# A nanobody against TacpC

A methionine on one of the helices of TacpC, a protein from Gammaproteobacteria, offers a flexible, oily side chain between a serine and a glutamate. What should a nanobody set against such a surface?

Target sequence: MNTVANIERSQVQRVVFDCIRQVIPTLQDHTFKQGESLAALGVNSMERVEVIVDILAALSLRMPMTETMPATNIDELIGLLHDRLNCS

Starting nanobody: QVQLQESGGGLVQAGGSLRLSCAASGRTISGYHVAWFRQTPGKEREFVAAITSSGDRTLYADSVKGRLTISRGNAKNTVSLQMNVLKPDDTAVYYCAAFDASERNFEFYWGQGTQVTVSS

Backbone model:
């Protein structure tokens, strides 16, 4: 039985990158690389809250933002979000 | 580490107002960004509002924009949430949470919550 909504990881990635660019305009033309973290890109903790709020809204994903805290980089964040969207 | 206690909740009629307060102890609130969240039974905590440690920026969920105002009272070691034009959908337990602007690892320090009930 397929009861899980299926969204591709690349679609989650697009939403995540778009939200980062909207909140941090200096990253508008940035090419995100494997393993990059928001902290290393100079994103402060308030900007991270704003990014995550926007991502969860854009994905219509009801999860506590605190469950995103284990992600140490953007790729891990995408993975956590992707897993939550496809595991219900 | 910072310890938080919310106050100011209660029962209010729709269209009414409440002012919530988040009092900090153990450390000053001035080194922390602060957010308010709310939770109804059976649902996850929902982001409501946040304010930077300096107070120069605020962020609001779309569902509360124009009705709720977050502010800092650093001299009193508090953060407040002024809630106006309350609706029954605003009924929830409200939590304040602090997070350190300088921490590499993102972590919230939570208060215990205060109940807000809006009757129609």
């Amino acid at each position: 039985m397929n009861t899980v909504a299926n969204i591709e990881r690349s679609q989650v990635q697009r939403v995540v990158f778009d939200c980062i660019r909207q909140v941090i305009p200096t990253l508008q033309d940035h090419t995100f690389k494997q393993g990059e973290s928001l902290a290393a890109l100079g994103v402060n903790s308030m900007e991270r809250v704003e990014v995550i709020v926007d991502i969860l809204a854009a994905l219509s994903l009801r999860m506590p933002m605190t469950e995103t805290m284990p992600a140490t980089n953007i790729d891990e964040l995408i993975g956590l979000l992707h897993d939550r969207l496809n595991c219900s | 580490q910072v310890q938080l206690q919310e106050s100011g909740g209660g029962l209010v009629q729709a269209g009414g107002s409440l002012r919530l307060s988040c009092a900090a102890s153990g450390r000053t609130i001035s080194g922390y960004h602060v957010a308010w969240f709310r939770q109804t039974p059976g649902k996850e905590r929902e982001f409501v509002a946040a304010i930077t440690s300096s107070g120069d920026r605020t962020l609001y969920a779309d569902s509360v924009k124009g009705r709720l105002t977050i502010s800092r009272g650093n001299a009193k070691n508090t953060v407040s949430l002024q809630m106006n034009v309350l609706k029954p959908d605003d009924t929830a337990v409200y939590y304040c949470a602090a997070f350190d602007a300088s921490e590499r690892n993102f972590e919230f320090y939570w208060g215990q919550g205060t109940q807000v009930t809006v009757s129609s």

Every structure and binding change here comes from a prediction model, and none is measured in the lab. Numbering runs sequentially along each chain, without an antibody scheme.

That methionine is the target's M46, initially surrounded by side chains from the binder's three binding loops, CDR1 to CDR3. All mutations are in the binder. Each design is built on and compared with the reference, the best design so far, beginning with the starting nanobody.

## H33D + D100E + A101L

How does H33D + D100E + A101L affect this binder? It probably underperforms the reference. In CDR1, H33 hydrogen-bonds to the target's S45 and rests against M46, while CDR3's D100 and A101 only graze S45. The variant cannot be placed reliably, and no single mutation can be blamed.

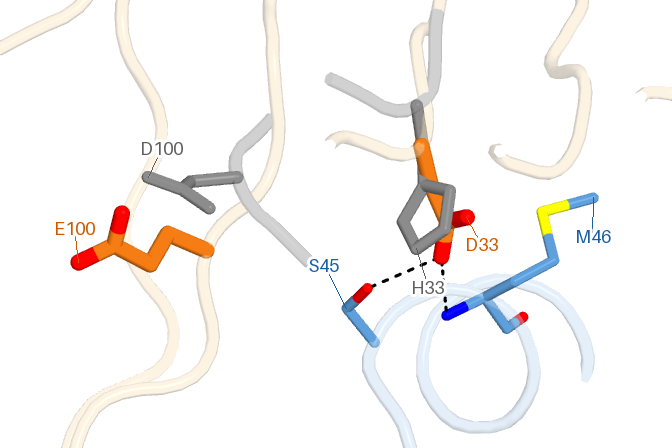
H33D and D100E near the target's S45 and M46, with old side chains gray, new ones orange and target residues blue. Dashes in these pictures mark polar contacts in a single prediction; only those that persist from model to model count as bonds in the text.

## F99M + F108H

Where should F99M + F108H rank in predicted binding? Far below the reference. In CDR3, F99 covers the target's S45, M46 and V49, and F108 lies against M65 and T66. The new arrangement is uncertain, but flexible methionine and polar histidine may be poor substitutes for broad hydrophobic rings.

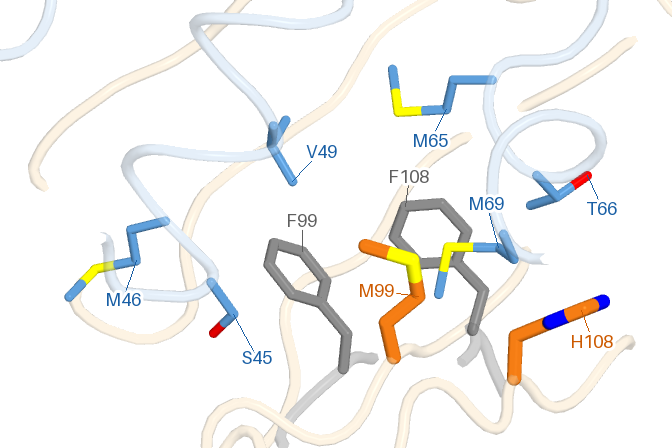
F99M and F108H with the target's S45, M46, V49, M65, T66 and M69.

## A101L

Does A101L alone damage binding? It does; predicted binding suffers. Alanine only brushes the target's S45, and leucine yields no dependable pose. Perhaps the loop, with its present neighbours, cannot accommodate the bulk.

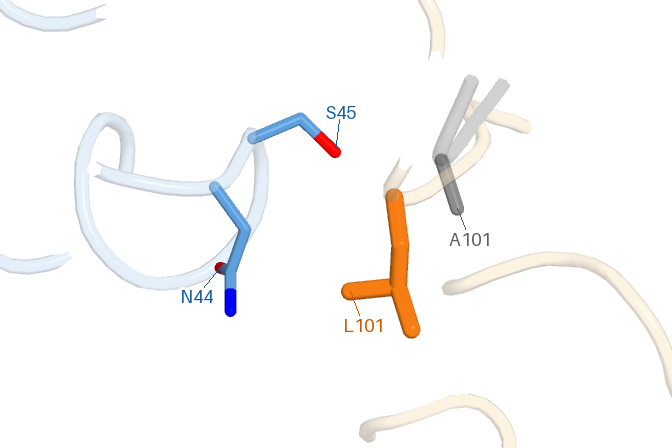
A101L beside the target's N44 and S45.

## R57E + L59T

Say we engineer R57E + L59T into CDR2: gain, loss or no real change? A large predicted loss. R57 forms a salt bridge with the target's E50, and L59 leans on M46 and E50. No clear complex emerges; charge repulsion and lost hydrophobic surface could both contribute.

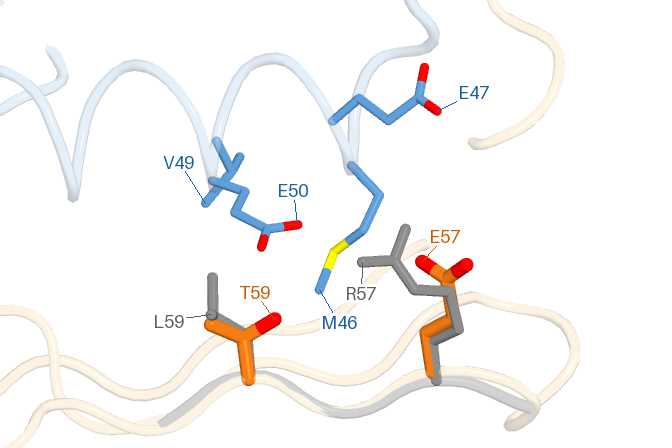
R57E and L59T laid onto the earlier pose, near the target's M46, E47, V49 and E50.

## H33D + R104D

Does H33D + R104D leave affinity intact? No, predicted affinity drops sharply. The histidine that bonds to the target's S45 is replaced, along with a CDR3 arginine that has no steady partner. Both mutations add negative charge, but without a reliable pose the cause stays open.

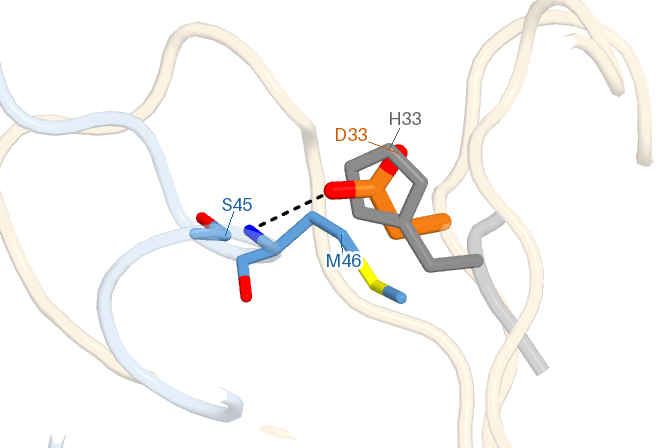
H33D beside the target's S45 and M46.

## G31D

What does G31D do to binding? It probably matches the reference, which stays. Neither glycine nor aspartate at this CDR1 position makes lasting contact with the target.

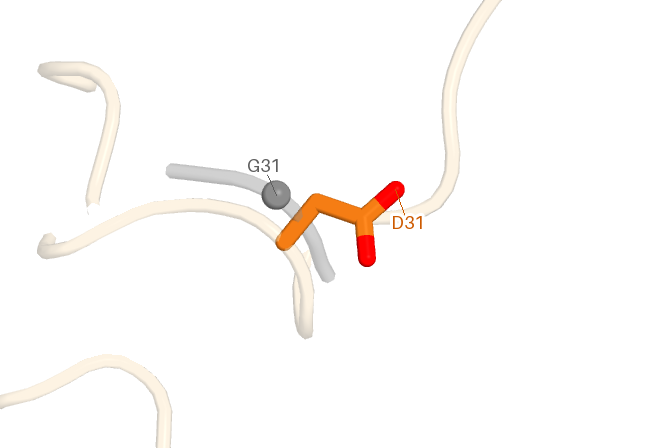
G31D, with no target residue close enough to draw.

## A50S

How should A50S rank? Far below the reference, by prediction. The methyl group of A50 in CDR2 sits against the target's M46. Serine leaves the complex unresolved, perhaps because even a hydroxyl is unwelcome in a snug, nonpolar spot.

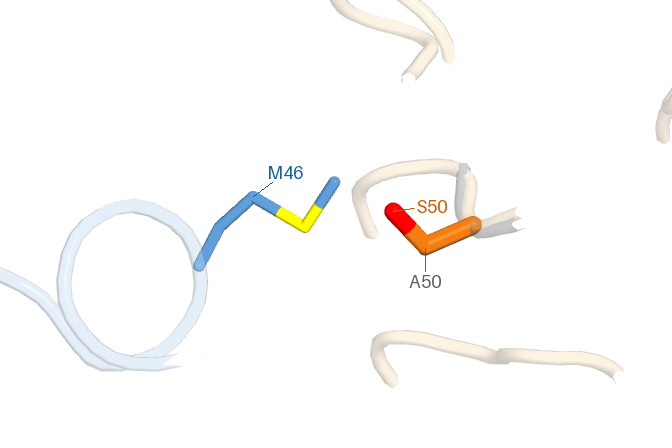
A50S laid onto the earlier pose, beside the target's M46.

## F108W

Does F108W harm binding? It does; the predicted harm is severe. Phenylalanine lies against the target's M65 and T66, whereas tryptophan gives no trustworthy placement. Its larger ring system may not fit.

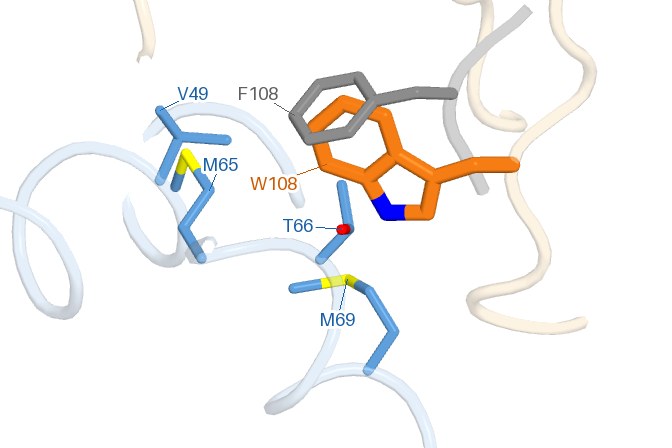
F108W among the target's V49, M65, T66 and M69.

## F108D

Suppose we put in F108D instead: gain, loss or neither? A large loss is predicted, again without a settled pose. Aspartate would bring a charge to the target's M65 and T66. Together with tryptophan, this suggests that both shape and hydrophobicity matter here.

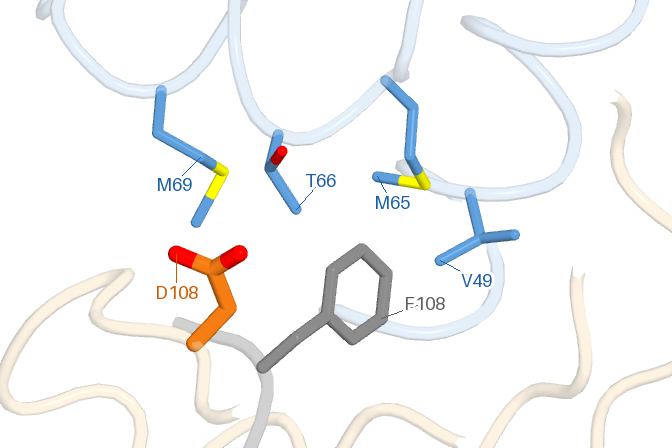
F108D among the target's V49, M65, T66 and M69.

## F99Y + E103D + F106K

Does affinity survive F99Y + E103D + F106K? No, it is predicted to drop. In CDR3, F106 spans the target's S45, R48, V49 and M69, while E103 has no steady contact. The variant's position is unclear; a hydroxyl near M46 or a lysine near R48 could be unfavorable.

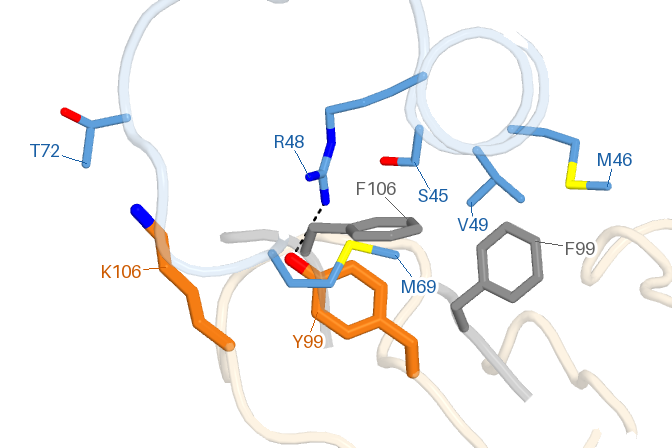
F99Y and F106K with the target's S45, M46, R48, V49, M69 and T72.

## T52S + A101L + R104D

How does T52S + A101L + R104D fare? It probably outperforms the reference, and takes its place. In CDR2, S52 touches the target's M46 more lightly than threonine does. L101 still only grazes S45, and D104 now brushes A39. Elsewhere, the binder's L59 reaches V53 and its E103 reaches A39.

The interface may have settled slightly differently, though no mutation earns individual credit. Notice that A101L is unfavorable alone yet belongs to this gain: context matters.

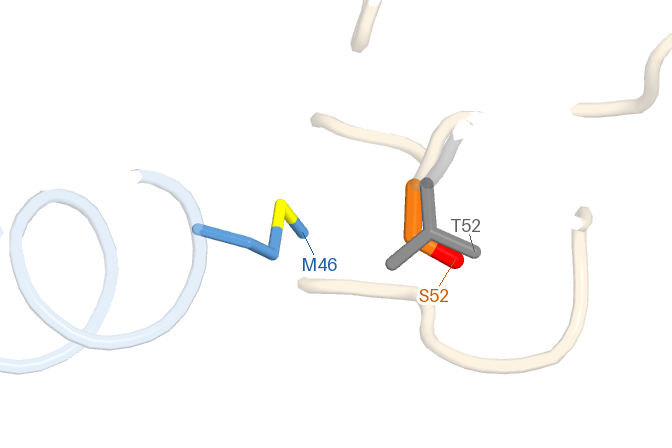
T52S beside the target's M46.

## A50R + F99Y + F108Y

Where does A50R + F99Y + F108Y rank? Far below the new reference in predicted binding. A long, charged arginine replaces the methyl beside the target's M46, and the rings facing V49 and T66 gain hydroxyls. No firm pose results; crowding and buried polarity are both plausible.

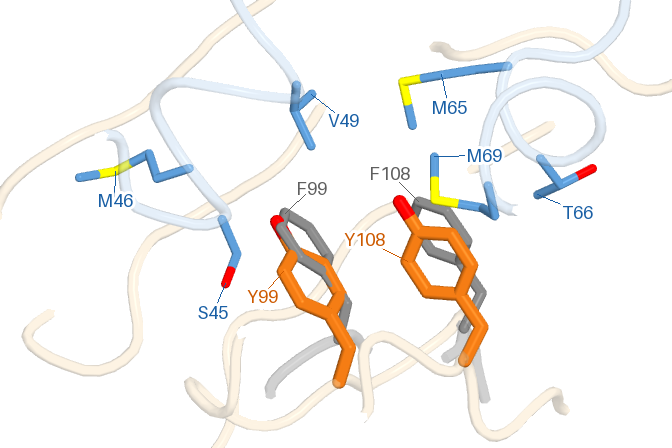
F99Y and F108Y with the target's S45, M46, V49, M65, T66 and M69.

## H33D + F106L

Does H33D + F106L damage binding? It doesn't; predicted binding improves, and this becomes the reference. D33 keeps the hydrogen bond to the target's S45 and adds one to the backbone of M46, a role that suits a carboxylate.

L106 retains only M69 from phenylalanine's partners. Meanwhile the binder's L101 settles against S45 and R48 and bonds to S45 through its backbone, as F99 lets go of S45. The smaller residue at 106 may make room for L101. H33D appears in earlier losing designs, so its value may depend on its company.

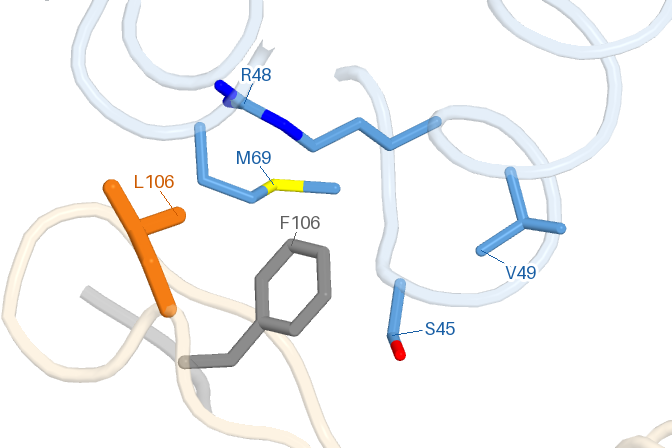
F106L with the target's S45, R48, V49 and M69.

## R57Q

Say we introduce R57Q: gain, loss or no real change? A large predicted loss. In the current reference, R57 forms salt bridges with the target's E47 and E50. Neutral glutamine loses them and merely rests on M46, while the binder's L59 slips off V53. This single mutation argues for a positive charge here.

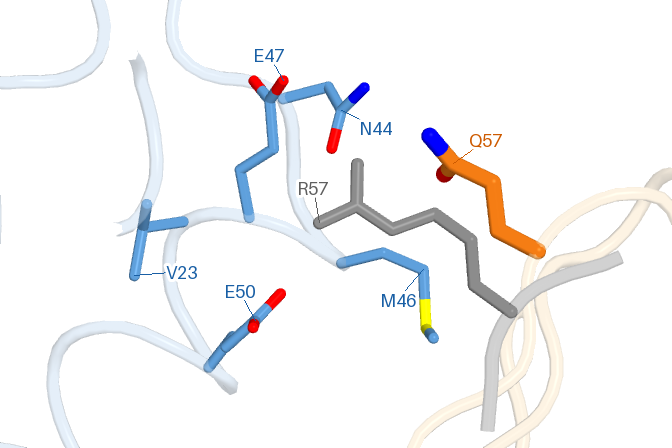
R57Q with the target's V23, N44, M46, E47 and E50.

## S52M

Does S52M leave affinity intact? No, modelled affinity falls steeply. S52 now fits against the target's M46, but methionine leaves no convincing complex. Since serine and threonine are both accommodated, the longer side chain probably lacks room.

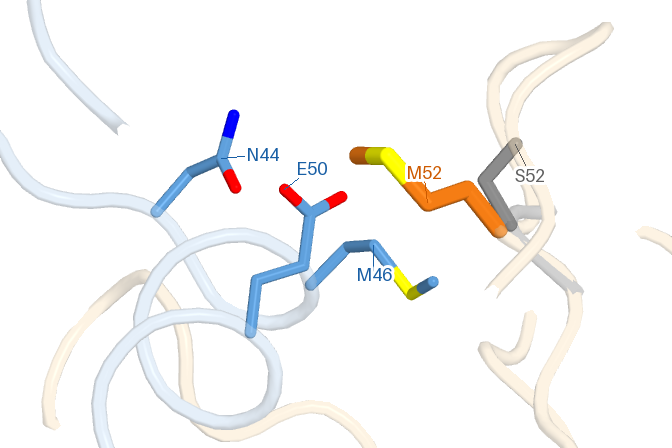
S52M laid onto the earlier pose, near the target's N44, M46 and E50.

## D33Q

What effect does D33Q have? It probably underperforms the reference. Aspartate's hydrogen bonds to the target's S45 and the M46 backbone disappear, and glutamine only skims those residues. Being polar is apparently not enough; length and charge may both count.

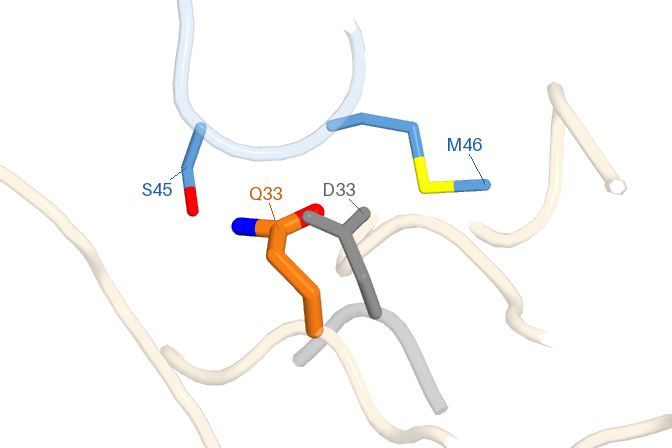
D33Q beside the target's S45 and M46.

## L106T

How should L106T rank? Above the reference in predicted binding, so it is carried forward. Threonine touches the target's M69 just as leucine does. The contacts do not explain the gain, though a large hydrophobic side chain seems unnecessary in this setting.

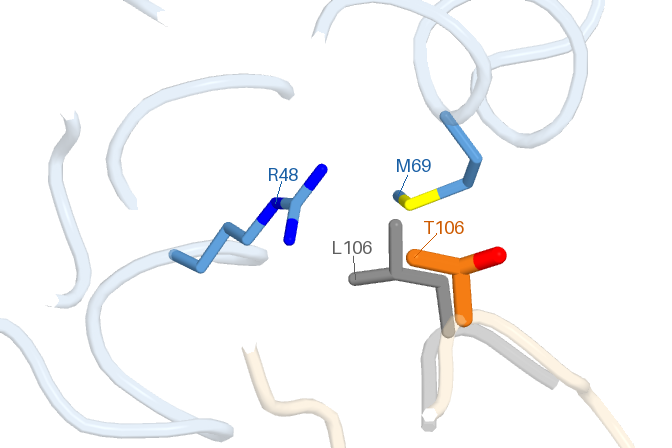
L106T near the target's R48 and M69.

## L59V

Does L59V hurt binding? It doesn't; predicted binding is about the same, and the reference stays. Valine keeps leucine's contacts with the target's E50 and V53 and adds M46. The framework's F37 and F47 pick up T66 and V49, yet extra contacts bring no clear benefit.

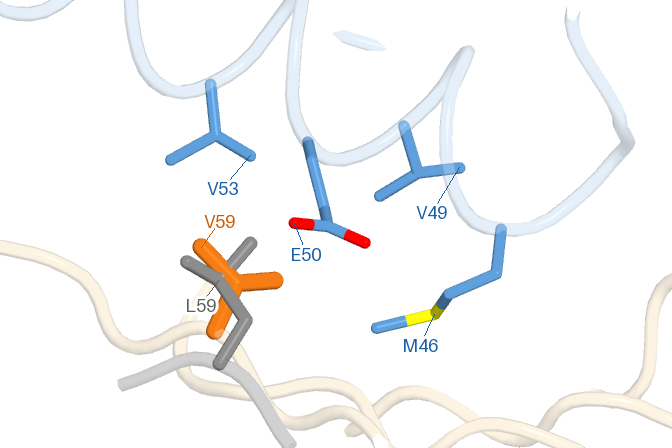
L59V with the target's M46, V49, E50 and V53.

## D33A + A50I + L59F

Suppose we make D33A + A50I + L59F: gain, loss or neither? A large loss is predicted, with no reliable pose. Alanine cannot make aspartate's hydrogen bonds, isoleucine adds bulk beside the target's M46, and phenylalanine adds more near E50 and V53. Any of these could be responsible.

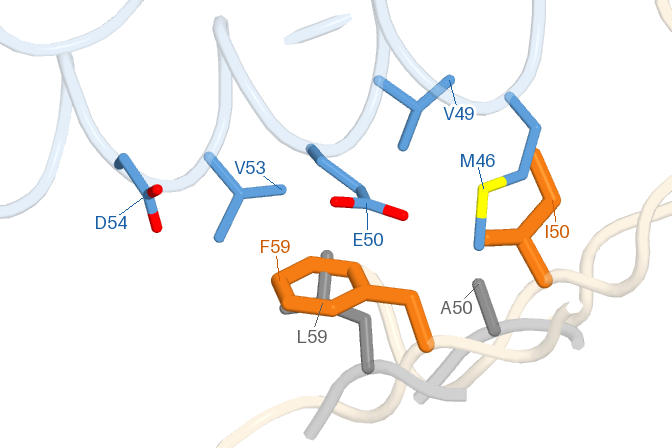
A50I and L59F with the target's M46, V49, E50, V53 and D54.

## What TacpC asks of a binder

The best design carries H33D + T52S + A101L + R104D + F106T. It is predicted to bind far better than the start, with a confidently modelled interface.

Final nanobody: QVQLQESGGGLVQAGGSLRLSCAASGRTISGYDVAWFRQTPGKEREFVAAISSSGDRTLYADSVKGRLTISRGNAKNTVSLQMNVLKPDDTAVYYCAAFDLSEDNTEFYWGQGTQVTVSS

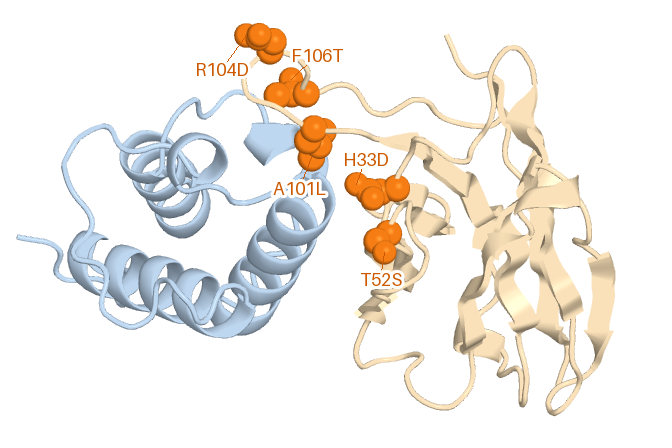
The final complex, with the target pale blue, the binder pale orange and side chains that differ from the start as orange spheres.

The predictions favor a close fit around the target's M46: alanine at binder position 50, a small residue at 52 and phenylalanine at 99, although 99 is never varied alone. They favor aspartate at 33, bonding to the target's S45 and M46 backbone, and arginine at 57, pairing with E50. Leucine or valine serves at 59, against V53.

In CDR3, they favor phenylalanine at 108, against the target's T66 and M69, and leucine at 101 in the company of a smaller residue at 106, with threonine the best tried. The binder's E103 bonds to the target's S37, while framework residues F37, F47 and W110 cover M65, V53 and T66.

The predictions disfavor a hydroxyl at binder position 50, bulk at 52, glutamine at 33 or 57, and a larger ring or negative charge at 108. They also caution against judging a mutation apart from its neighbours.